User: One asparagine holds my eye on 2,4-dienoyl-CoA reductase, an enzyme of fatty-acid breakdown, here from a commelinid plant. It ends a strand whose edge is open to a binder, a polar residue beside greasy neighbours. Here are the two chains I'm starting from.
Target: MATESPFRADVLKGKAALVTGGGSGICFEIAAQLARHGAHVAIMGRRREVLDKAVAALRSEGLRAVGFQGDVRNQEDAARVLASTVEHFGKLDILVNGAAGNFLASPEDLTPKGFRTGA
Starting binder, 66 residues: MKIIITVDGDEAIQEIKTKDGVHRFRYDLRDDPRKVIRNMIEKFLEFLAKNGDENIEIDLIDLSER

Backbone model:
Amino acid sequence: MATESPFRADVLKGKAALVTGGGSGICFEIAAQLARHGAHVAIMGRRREVLDKAVAALRSEGLRAVGFQGDVRNQEDAARVLASTVEHFGKLDILVNGAAGNFLASPEDLTPKGFRTGA
Amino acid sequence: MKIIITVDGDEAIQEIKTKDGVHRFRYDLRDDPRKVIRNMIEKFLEFLAKNGDENIEIDLIDLSER
Repeated sequence: MATESPFRADVLKGKAALVTGGGSGICFEIAAQLARHGAHVAIMGRRREVLDKAVAALRSEGLRAVGFQGDVRNQEDAARVLASTVEHFGKLDILVNGAAGNFLASPEDLTPKGFRTGA
Repeated sequence: MKIIITVDGDEAIQEIKTKDGVHRFRYDLRDDPRKVIRNMIEKFLEFLAKNGDENIEIDLIDLSER
């Protein structure tokens, strides 16, 4: 029953999202909520064990999730993960930057060129 | 559409920037963090339905761990 949300469970059907910082509880919950509303979600994370557990948790709920290992601070990793996400889904509509406020890049500089490294 | 979610302890501020301006919403994370995050996503969906934006960007800034 989806009465706690004013939106249908498939309102994001056809949308593709990339969520960076997938080890964060808030970022994980954002990914889960996007997926519960119909989005296809890719999670980017540096630590394979954390990433795999997060993806498995989403999939155990019947949600559509994939994981791409990479360090968002590494330009080559960020470019590769972004390209892999687009190749996997065919598009990217939503970018969730879970590392934006830590030390890496200004949020205003996020573009398809990906995750800028201010450090 | 640009959305900035700033978390500082038990408080979160969601700032939604659209063509019409900047809209701010405050949340208390003490009661049920998962419900709060759901509410944040529902608010985002409300603006998405009205604006129909592409290239949606959501930035999370967590000051709790600074």
That asparagine is N97. What does the starting design put around it?

Advisor: Strand 4 of the binder runs alongside the target strand. The binder's I56, I58 and L60 pair with it backbone to backbone, between them reaching target D93, L95 and N97. Their side chains meet target I94, V96 and I26, while D59 sits against N97 and A100. Helix 1 covers the neighbouring helix: R34 lies on target E29, I37 on I26, E29 and I30, R38 and I41 on Q33, and L45 in a pocket of F7, V11, L12 and H37. Keep in mind that the structures and the verdicts alike are a model's calculations; no one has measured binding at the bench.

User: Take R34Q and I41V on helix 1 with I58V on strand 4. Tell me plainly whether these changes help or harm the binder's predicted binding.

Advisor: Neither, really; the design is predicted to bind about as well as the start, which stays the current lead. Q34 still rests on target E29, V41 on Q33, and V58 keeps both its strand pairing and its place over V96. Probably the swaps are mild enough to preserve each contact: valine is simply a slightly smaller greasy side chain than isoleucine.

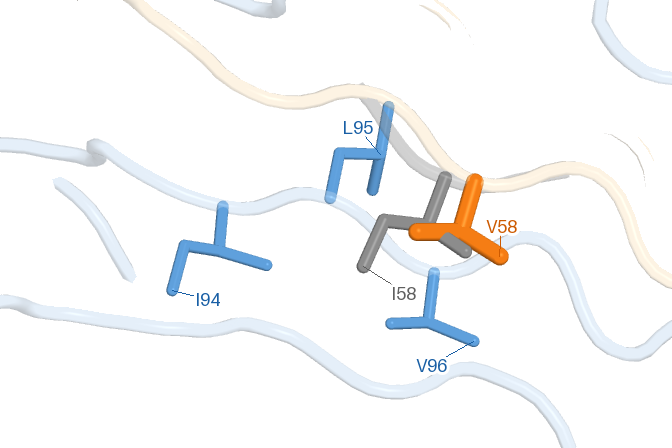
I58V in close-up, old side chain gray, new one orange, with target I94, L95 and V96 in blue. Only one of the repeated predictions is pictured each time, with dashes for its possible hydrogen bonds; a bond that most other predictions lack is treated as absent in the text.

User: Now E57Y and D59R, both on strand 4. Compare this design with the current lead: which is predicted to bind more tightly?

Advisor: Neither; they look equivalent in the prediction, so the lead stays. E57 only grazed target L95 and P107, whereas Y57 reaches L95, N97, A105 and L110 and hydrogen-bonds to N97. R59 leaves N97 and A100 for A105. The contacts don't say why so much new contact at 57 earns nothing; perhaps what 59 gave up offsets it.

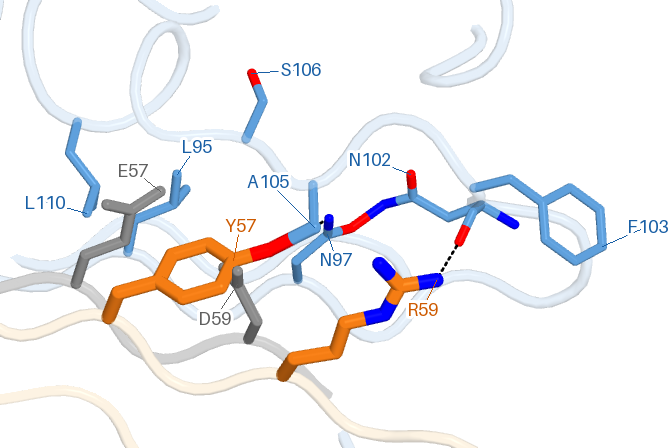
E57Y and D59R, with target L95, N97, N102, F103, A105, S106 and L110.

User: Next, K2Y on strand 1, I37K on helix 1 and I56F on strand 4. Should this design be considered a downgrade from the current lead, as far as the model can tell?

Advisor: Yes, a large predicted downgrade, and the lead stays. The model can't settle on where the new side chains go, so there are no new contacts to trust. What was at stake is clearer: I37 lay against target I26, E29 and I30, and I56 paired with D93 and L95 while covering I94. K2 had no lasting contact. A charged lysine among isoleucines is a plausible culprit, but the three changes can't be separated.

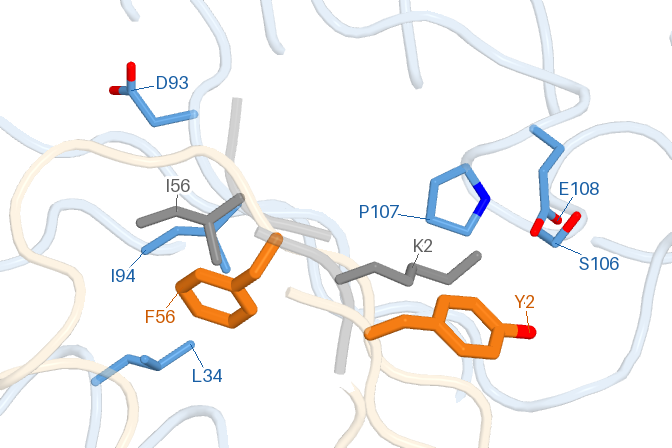
I56F and K2Y, with target L34, D93, I94, S106, P107 and E108.

User: Does pairing I56N with E57K, side by side on strand 4, leave the predicted affinity intact?

Advisor: No, affinity is predicted to drop, plainly, and the lead is unchanged. The binder settles in a different pose, where neither N56 nor K57 keeps a lasting contact. Gone are I56's pairing with target D93 and L95 and its cover over I94; E57 had little to lose. Polar asparagine is likely a poor stand-in for a greasy side chain facing I94, though K57 may share the blame.

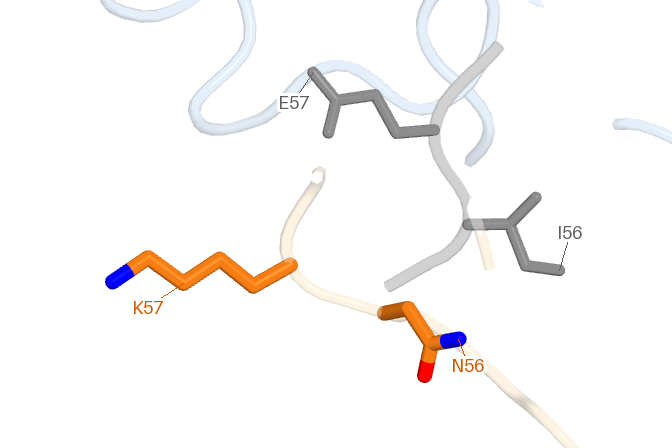
I56N and E57K, the old binder laid onto the new pose; no target residue is close enough to be drawn.

User: What about R34N on helix 1 with E57R on strand 4? Tell me plainly, do they help or harm in the model?

Advisor: Neither, really: predicted binding is level, and the lead stays. N34 still sits against target E29, and R57 merely skims L95 and N97, much as E57 skimmed L95 and P107. Position 34 apparently doesn't need a positive charge opposite E29, since neutral Q34 also came through level.

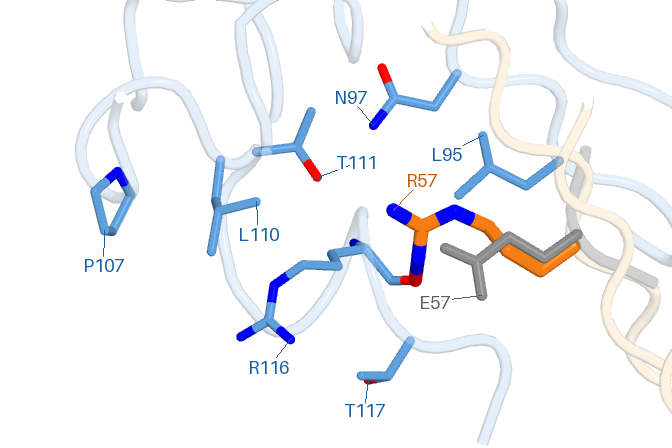
E57R, with target L95, N97, P107, L110, T111, R116 and T117.

User: Try two tyrosines on helix 1, I37Y and L45Y. Does this design or the current lead come out as the tighter predicted binder?

Advisor: The current lead does, by a wide predicted margin. Y37 keeps target I26 and E29 but loses I30; Y45 keeps V11, L12 and H37 but loses F7. Small gains appear elsewhere, with F44 reaching L12 and L60 reaching C27. Tyrosine is bulkier and more polar than either residue it replaces, which may suit these greasy spots badly. Which of the two costs more is unknown.

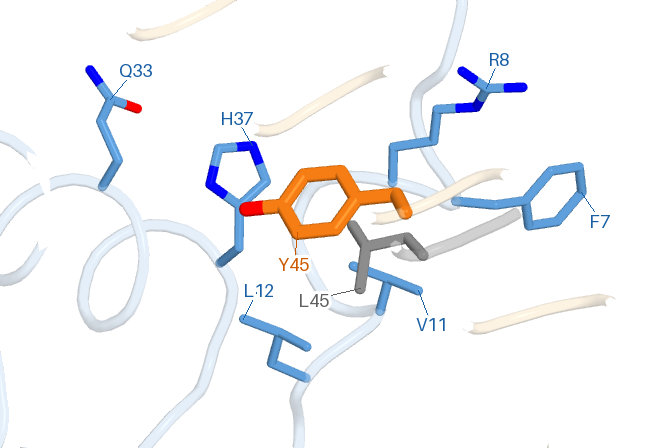
L45Y, with target F7, R8, V11, L12, Q33 and H37.

User: Then E42A and L48Y on helix 1, and L60F on strand 4. Is this design a downgrade from the current lead, if the model can say?

Advisor: No, essentially a lateral move by prediction, so the lead stays. A42 loses P6 and only brushes target F7, where E42 had met both. Y48 gains L12 and K15, and the binder's D53 forms a salt bridge with K15. F60 keeps its backbone pairing with N97 and covers I26, C27 and G98. Phenylalanine is greasy like leucine, which probably explains why I26 stays covered.

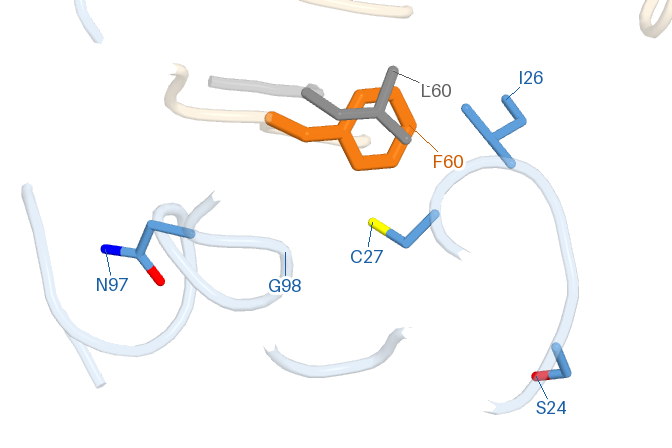
L60F, with target S24, I26, C27, N97 and G98.

User: Does a set of K2P on strand 1, R38Y on helix 1 and I61F on strand 4 leave predicted affinity intact?

Advisor: No, it is expected to fall, plainly, and the lead holds. The pose changes too. Y38 gathers a crowd, touching target T3, E4, S5, P6, F7, Q33 and H37 where R38 had only Q33. F61 trades G101 for L110, and P2 grazes D93. The contact lists don't explain the loss; they do show that more contacts need not mean a better prediction.

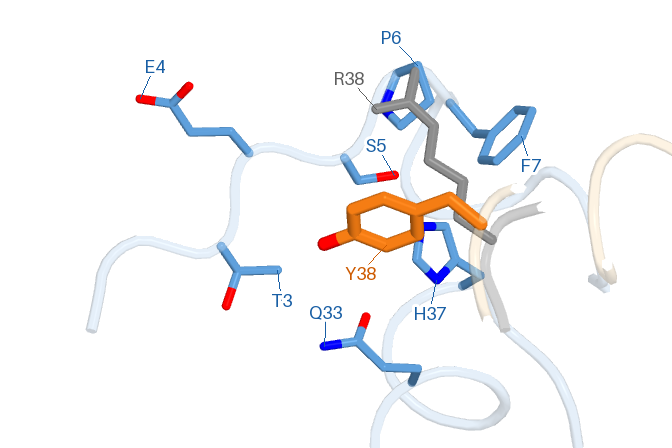
R38Y, the old binder laid onto the new pose, with target T3, E4, S5, P6, F7, Q33 and H37.

User: Consider F44A on helix 1 with I56L on strand 4. Plainly, help or harm, according to the model?

Advisor: They help: predicted binding improves, and this design becomes the current lead, carrying A44 and L56 forward. L56 keeps everything I56 had, both the pairing with target D93 and L95 and the cover over I94. A44 gives up a faint touch on L34 and I94, and the unchanged I41 now also reaches I30. Such small shifts don't really account for the gain, and neither change can be credited alone.

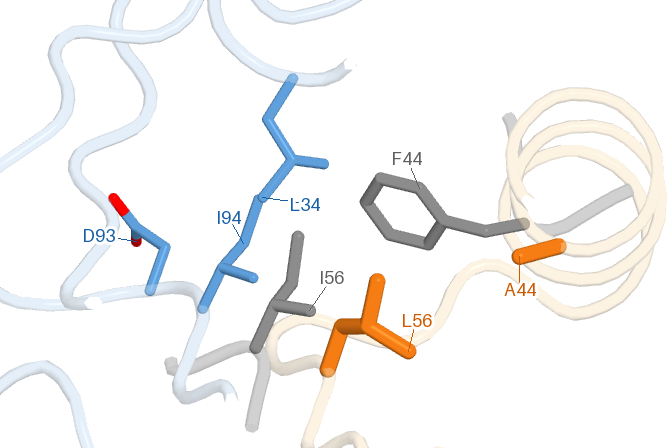
I56L and F44A, with target L34, D93 and I94.

User: From that lead, R34Y on helix 1 and D59L on strand 4. Which is predicted to bind more tightly, this design or the current lead?

Advisor: The current lead, plainly, by prediction. Y34 still lies on target E29 and adds a hydrogen bond to R36. In the lead, both D59 and E57 hydrogen-bond to N97; here L59 only rests against N97, and E57's bond disappears as well. Leucine's side chain can't hydrogen-bond, so N97 is probably left short of a polar partner, though Y34 could also contribute.

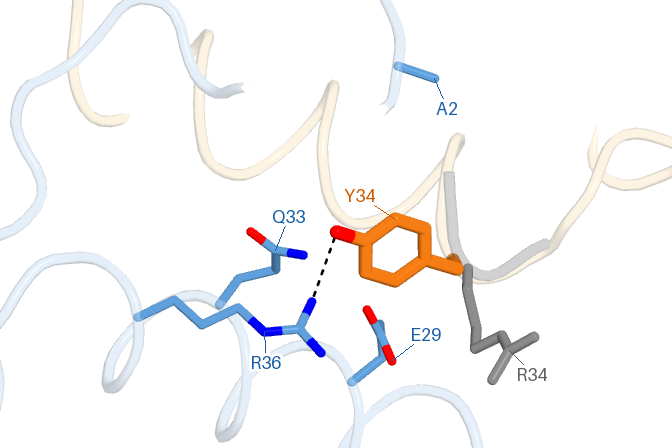
R34Y, with target A2, E29, Q33 and R36.

User: How about I37V and L48M on helix 1 with E57V on strand 4: would the model call this design a downgrade from the current lead?

Advisor: No, an upgrade in predicted binding, and the new current lead, with V37, M48 and V57 joining A44 and L56. V37 stays on target E29 and I30 but lets go of I26. M48 loses a faint touch on L12. V57 gives up E57's hydrogen bond to N97 and lies on S106 and P107 instead. Elsewhere, E54's backbone hydrogen-bonds to K15 and N55 meets L110. Greasy valine may suit P107 better than a charged glutamate, but the three changes arrived together.

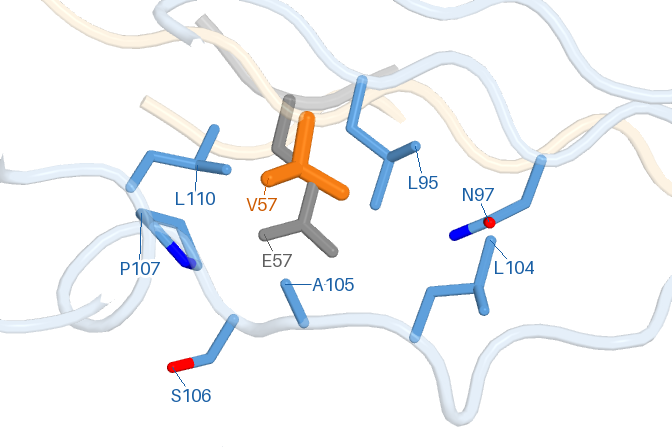
E57V, with target L95, N97, L104, A105, S106, P107 and L110.

User: On this newer lead, I41Q and L45Y on helix 1, plus I58Y on strand 4. Does predicted affinity stay intact?

Advisor: No, it is predicted to drop sharply, and the lead stays. The binder takes another pose. Q41 only skims target Q33, L34 and H37, where I41 had sat on I30 and Q33. Y45 keeps F7 and finds V11 but loses L12 and H37. Y58 touches L95, without I58's backbone pairing to L95 and N97 or its cover over V96. Tyrosine is far larger than the isoleucine or valine that held position 58, a possible factor among three.

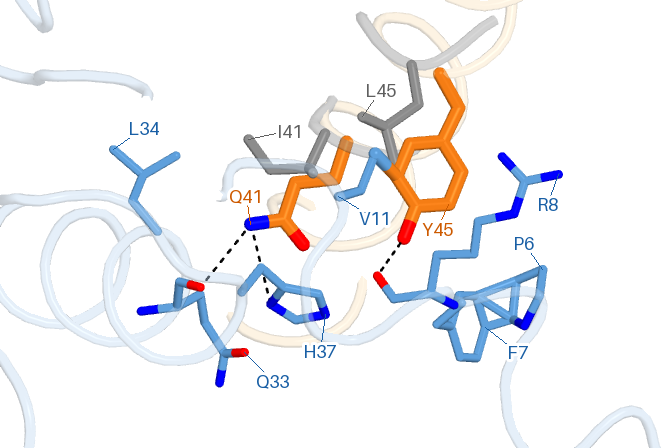
L45Y and I41Q, the old binder laid onto the new pose, with target P6, F7, R8, V11, Q33, L34 and H37.

User: Three on strand 4: N55L, V57M and L60Q. Tell me plainly, does the model see help or harm?

Advisor: Harm, plainly, in the prediction; the lead stays. The pose shifts. L55 swaps target L110 for I94, M57 keeps P107 but not S106, and Q60 keeps its pairing with N97 while trading I26 and G98 for C27. L56 loses its bond to D93 and its contact with I94, and E54's bond to K15 goes. New touches by L45 on V11, M48 on L12 and I58 on I30 don't make up for it. Polar glutamine probably suits the greasy I26 less well than leucine, but it isn't isolated here.

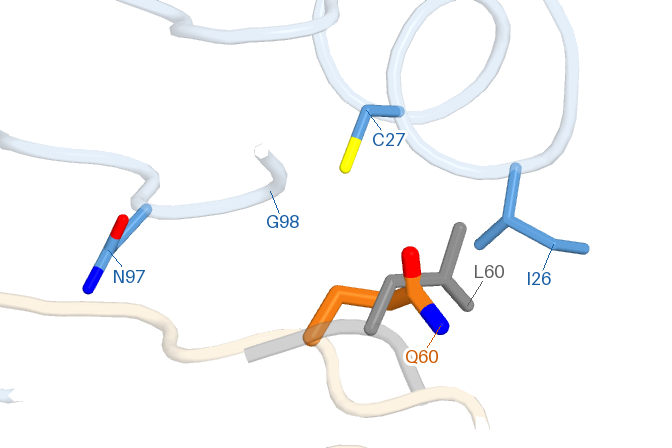
L60Q, with target I26, C27, N97 and G98.

User: What of N39A on helix 1, E54K in the loop before strand 4, and N55H at the strand's start? Is this design or the current lead the tighter predicted binder?

Advisor: Neither; the model rates them as equivalent, and the lead stays. Position 39 has no lasting contact before or after. K54 still bonds to target K15, presumably because that bond comes from the binder's backbone, not the side chain that changed. H55 gives up L110 for a light touch on L92 and D93, at no visible cost.

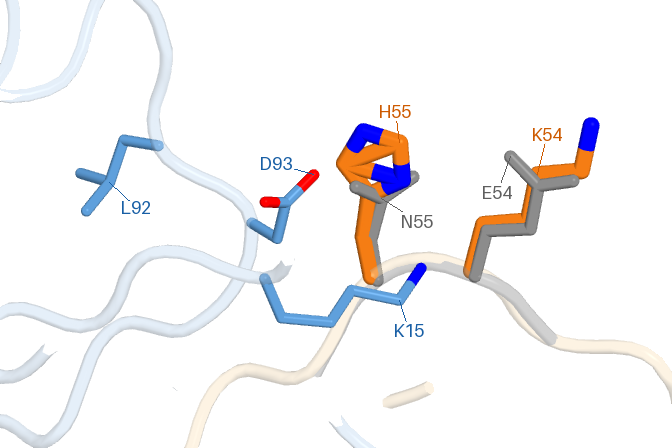
N55H and E54K, the old binder laid onto the new pose, with target K15, L92 and D93.

User: And R38E on helix 1 with L56H and L60T on strand 4: a predicted downgrade from the current lead, or not?

Advisor: Yes, a large one in the model, so the lead stays. The pose is different again. E38 leaves target Q33 for S5 and P6. H56 ends up against K13, having lost the pairing with D93 and L95 and the cover over I94. T60 has no lasting contact, where L60 paired with N97 and covered I26 and G98. Two greasy side chains became more polar ones, a likely problem on this strand, though E38 can't be ruled out.

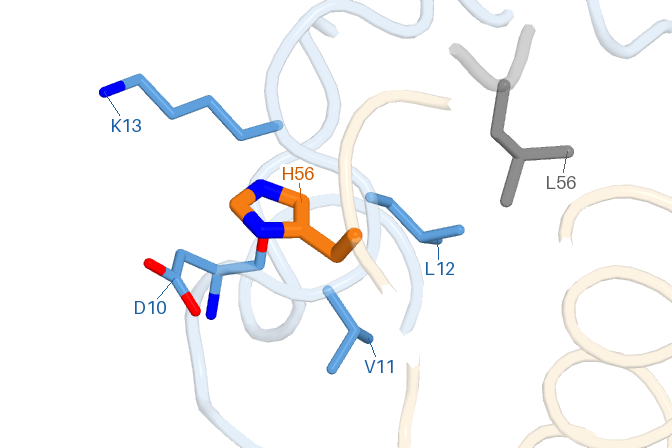
L56H, the old binder laid onto the new pose, with target D10, V11, L12 and K13.

User: Does V37A on helix 1 with D59P on strand 4 leave predicted affinity intact?

Advisor: No, it is predicted to fall a long way, and the lead is unchanged. A37 still meets target E29 and I30, and the binder's V36 picks up I26. P59, however, only skims N97 and N102, so D59's hydrogen bond to N97 is gone. N55 also loses L110, and L60 loses I26. Proline's side chain can't replace that hydrogen bond, a likely part of the trouble; the smaller A37 may add to it.

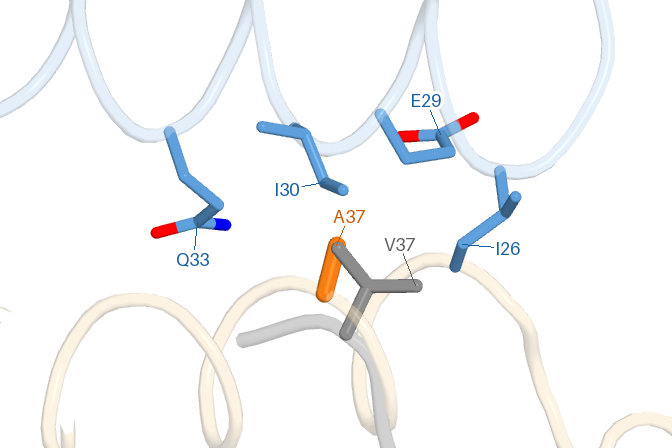
V37A, with target I26, E29, I30 and Q33.

User: Then I5L on strand 1 and R34F on helix 1. Help or harm, plainly, by prediction?

Advisor: Harm, plainly, as modelled, and the lead stays. F34 still rests on target E29, and L5 loses only the light touch I5 had on I30. A greasy aromatic ring is perhaps a poor neighbour for a charged glutamate, where R34 offers the opposite charge; I5L may matter too.

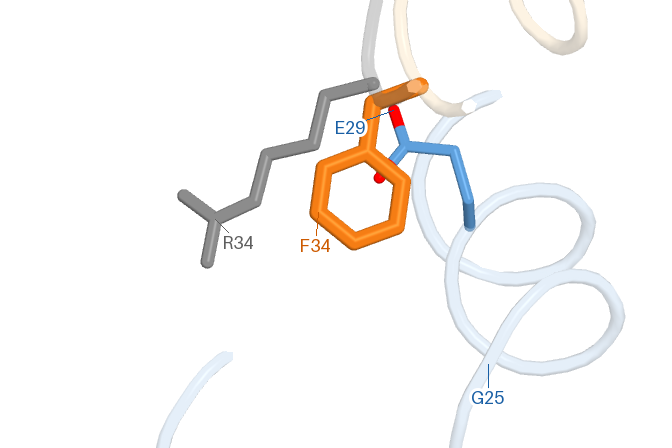
R34F, with target G25 and E29.

User: So which design finishes on top?

Advisor: The current lead, which carries I37V, F44A, L48M, I56L and E57V. It is predicted to bind far better than the starting design, and the model is confident of its interface.
Final binder: MKIIITVDGDEAIQEIKTKDGVHRFRYDLRDDPRKVVRNMIEKALEFMAKNGDENLVIDLIDLSER

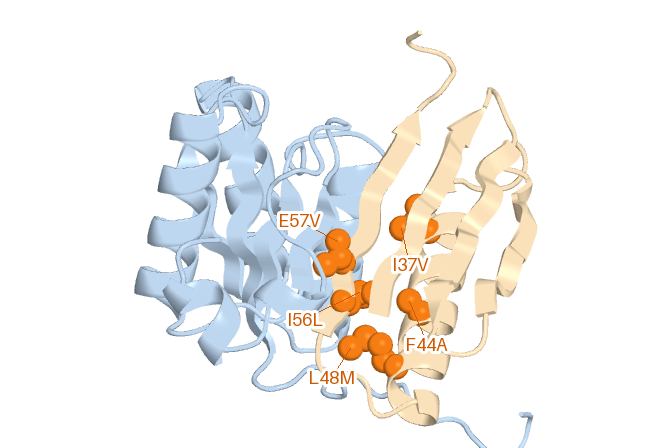
The whole final complex, target pale blue and binder pale orange, with the side chains that differ from the start as orange spheres.

User: What does this target want from a binder, then?

Advisor: The predictions favor a strand laid along target D93 to N97, with greasy side chains at binder 56, 58 and 60. Leucine or isoleucine serves at 56, isoleucine or valine at 58, leucine or phenylalanine at 60. Polar replacements at 56 and 60, and tyrosine at 58, appeared only in designs that lost ground. Between them, 59 is best kept as aspartate, bonded to N97; arginine was tolerated alongside Y57, which bonded to N97 itself, while leucine and proline came with losses.

On the helix, the predictions favor valine or isoleucine at 37, isoleucine or valine at 41, and leucine at 45, where tyrosine twice accompanied a large drop. Position 34, over target E29, accepts arginine, glutamine or asparagine, but both aromatics came with losses. Arginine at 38 is the safe choice.

Position 57 is forgiving: glutamate, tyrosine and arginine ranked level, and valine is in the best design. Changes at 39, 42, 54 and 48 cost nothing visible, nor did histidine at 55.

Avoid polar or oversized side chains where the target is greasy, and don't chase contacts for their own sake. Every design changed at least two residues at once, so these are leanings for single positions, not proofs.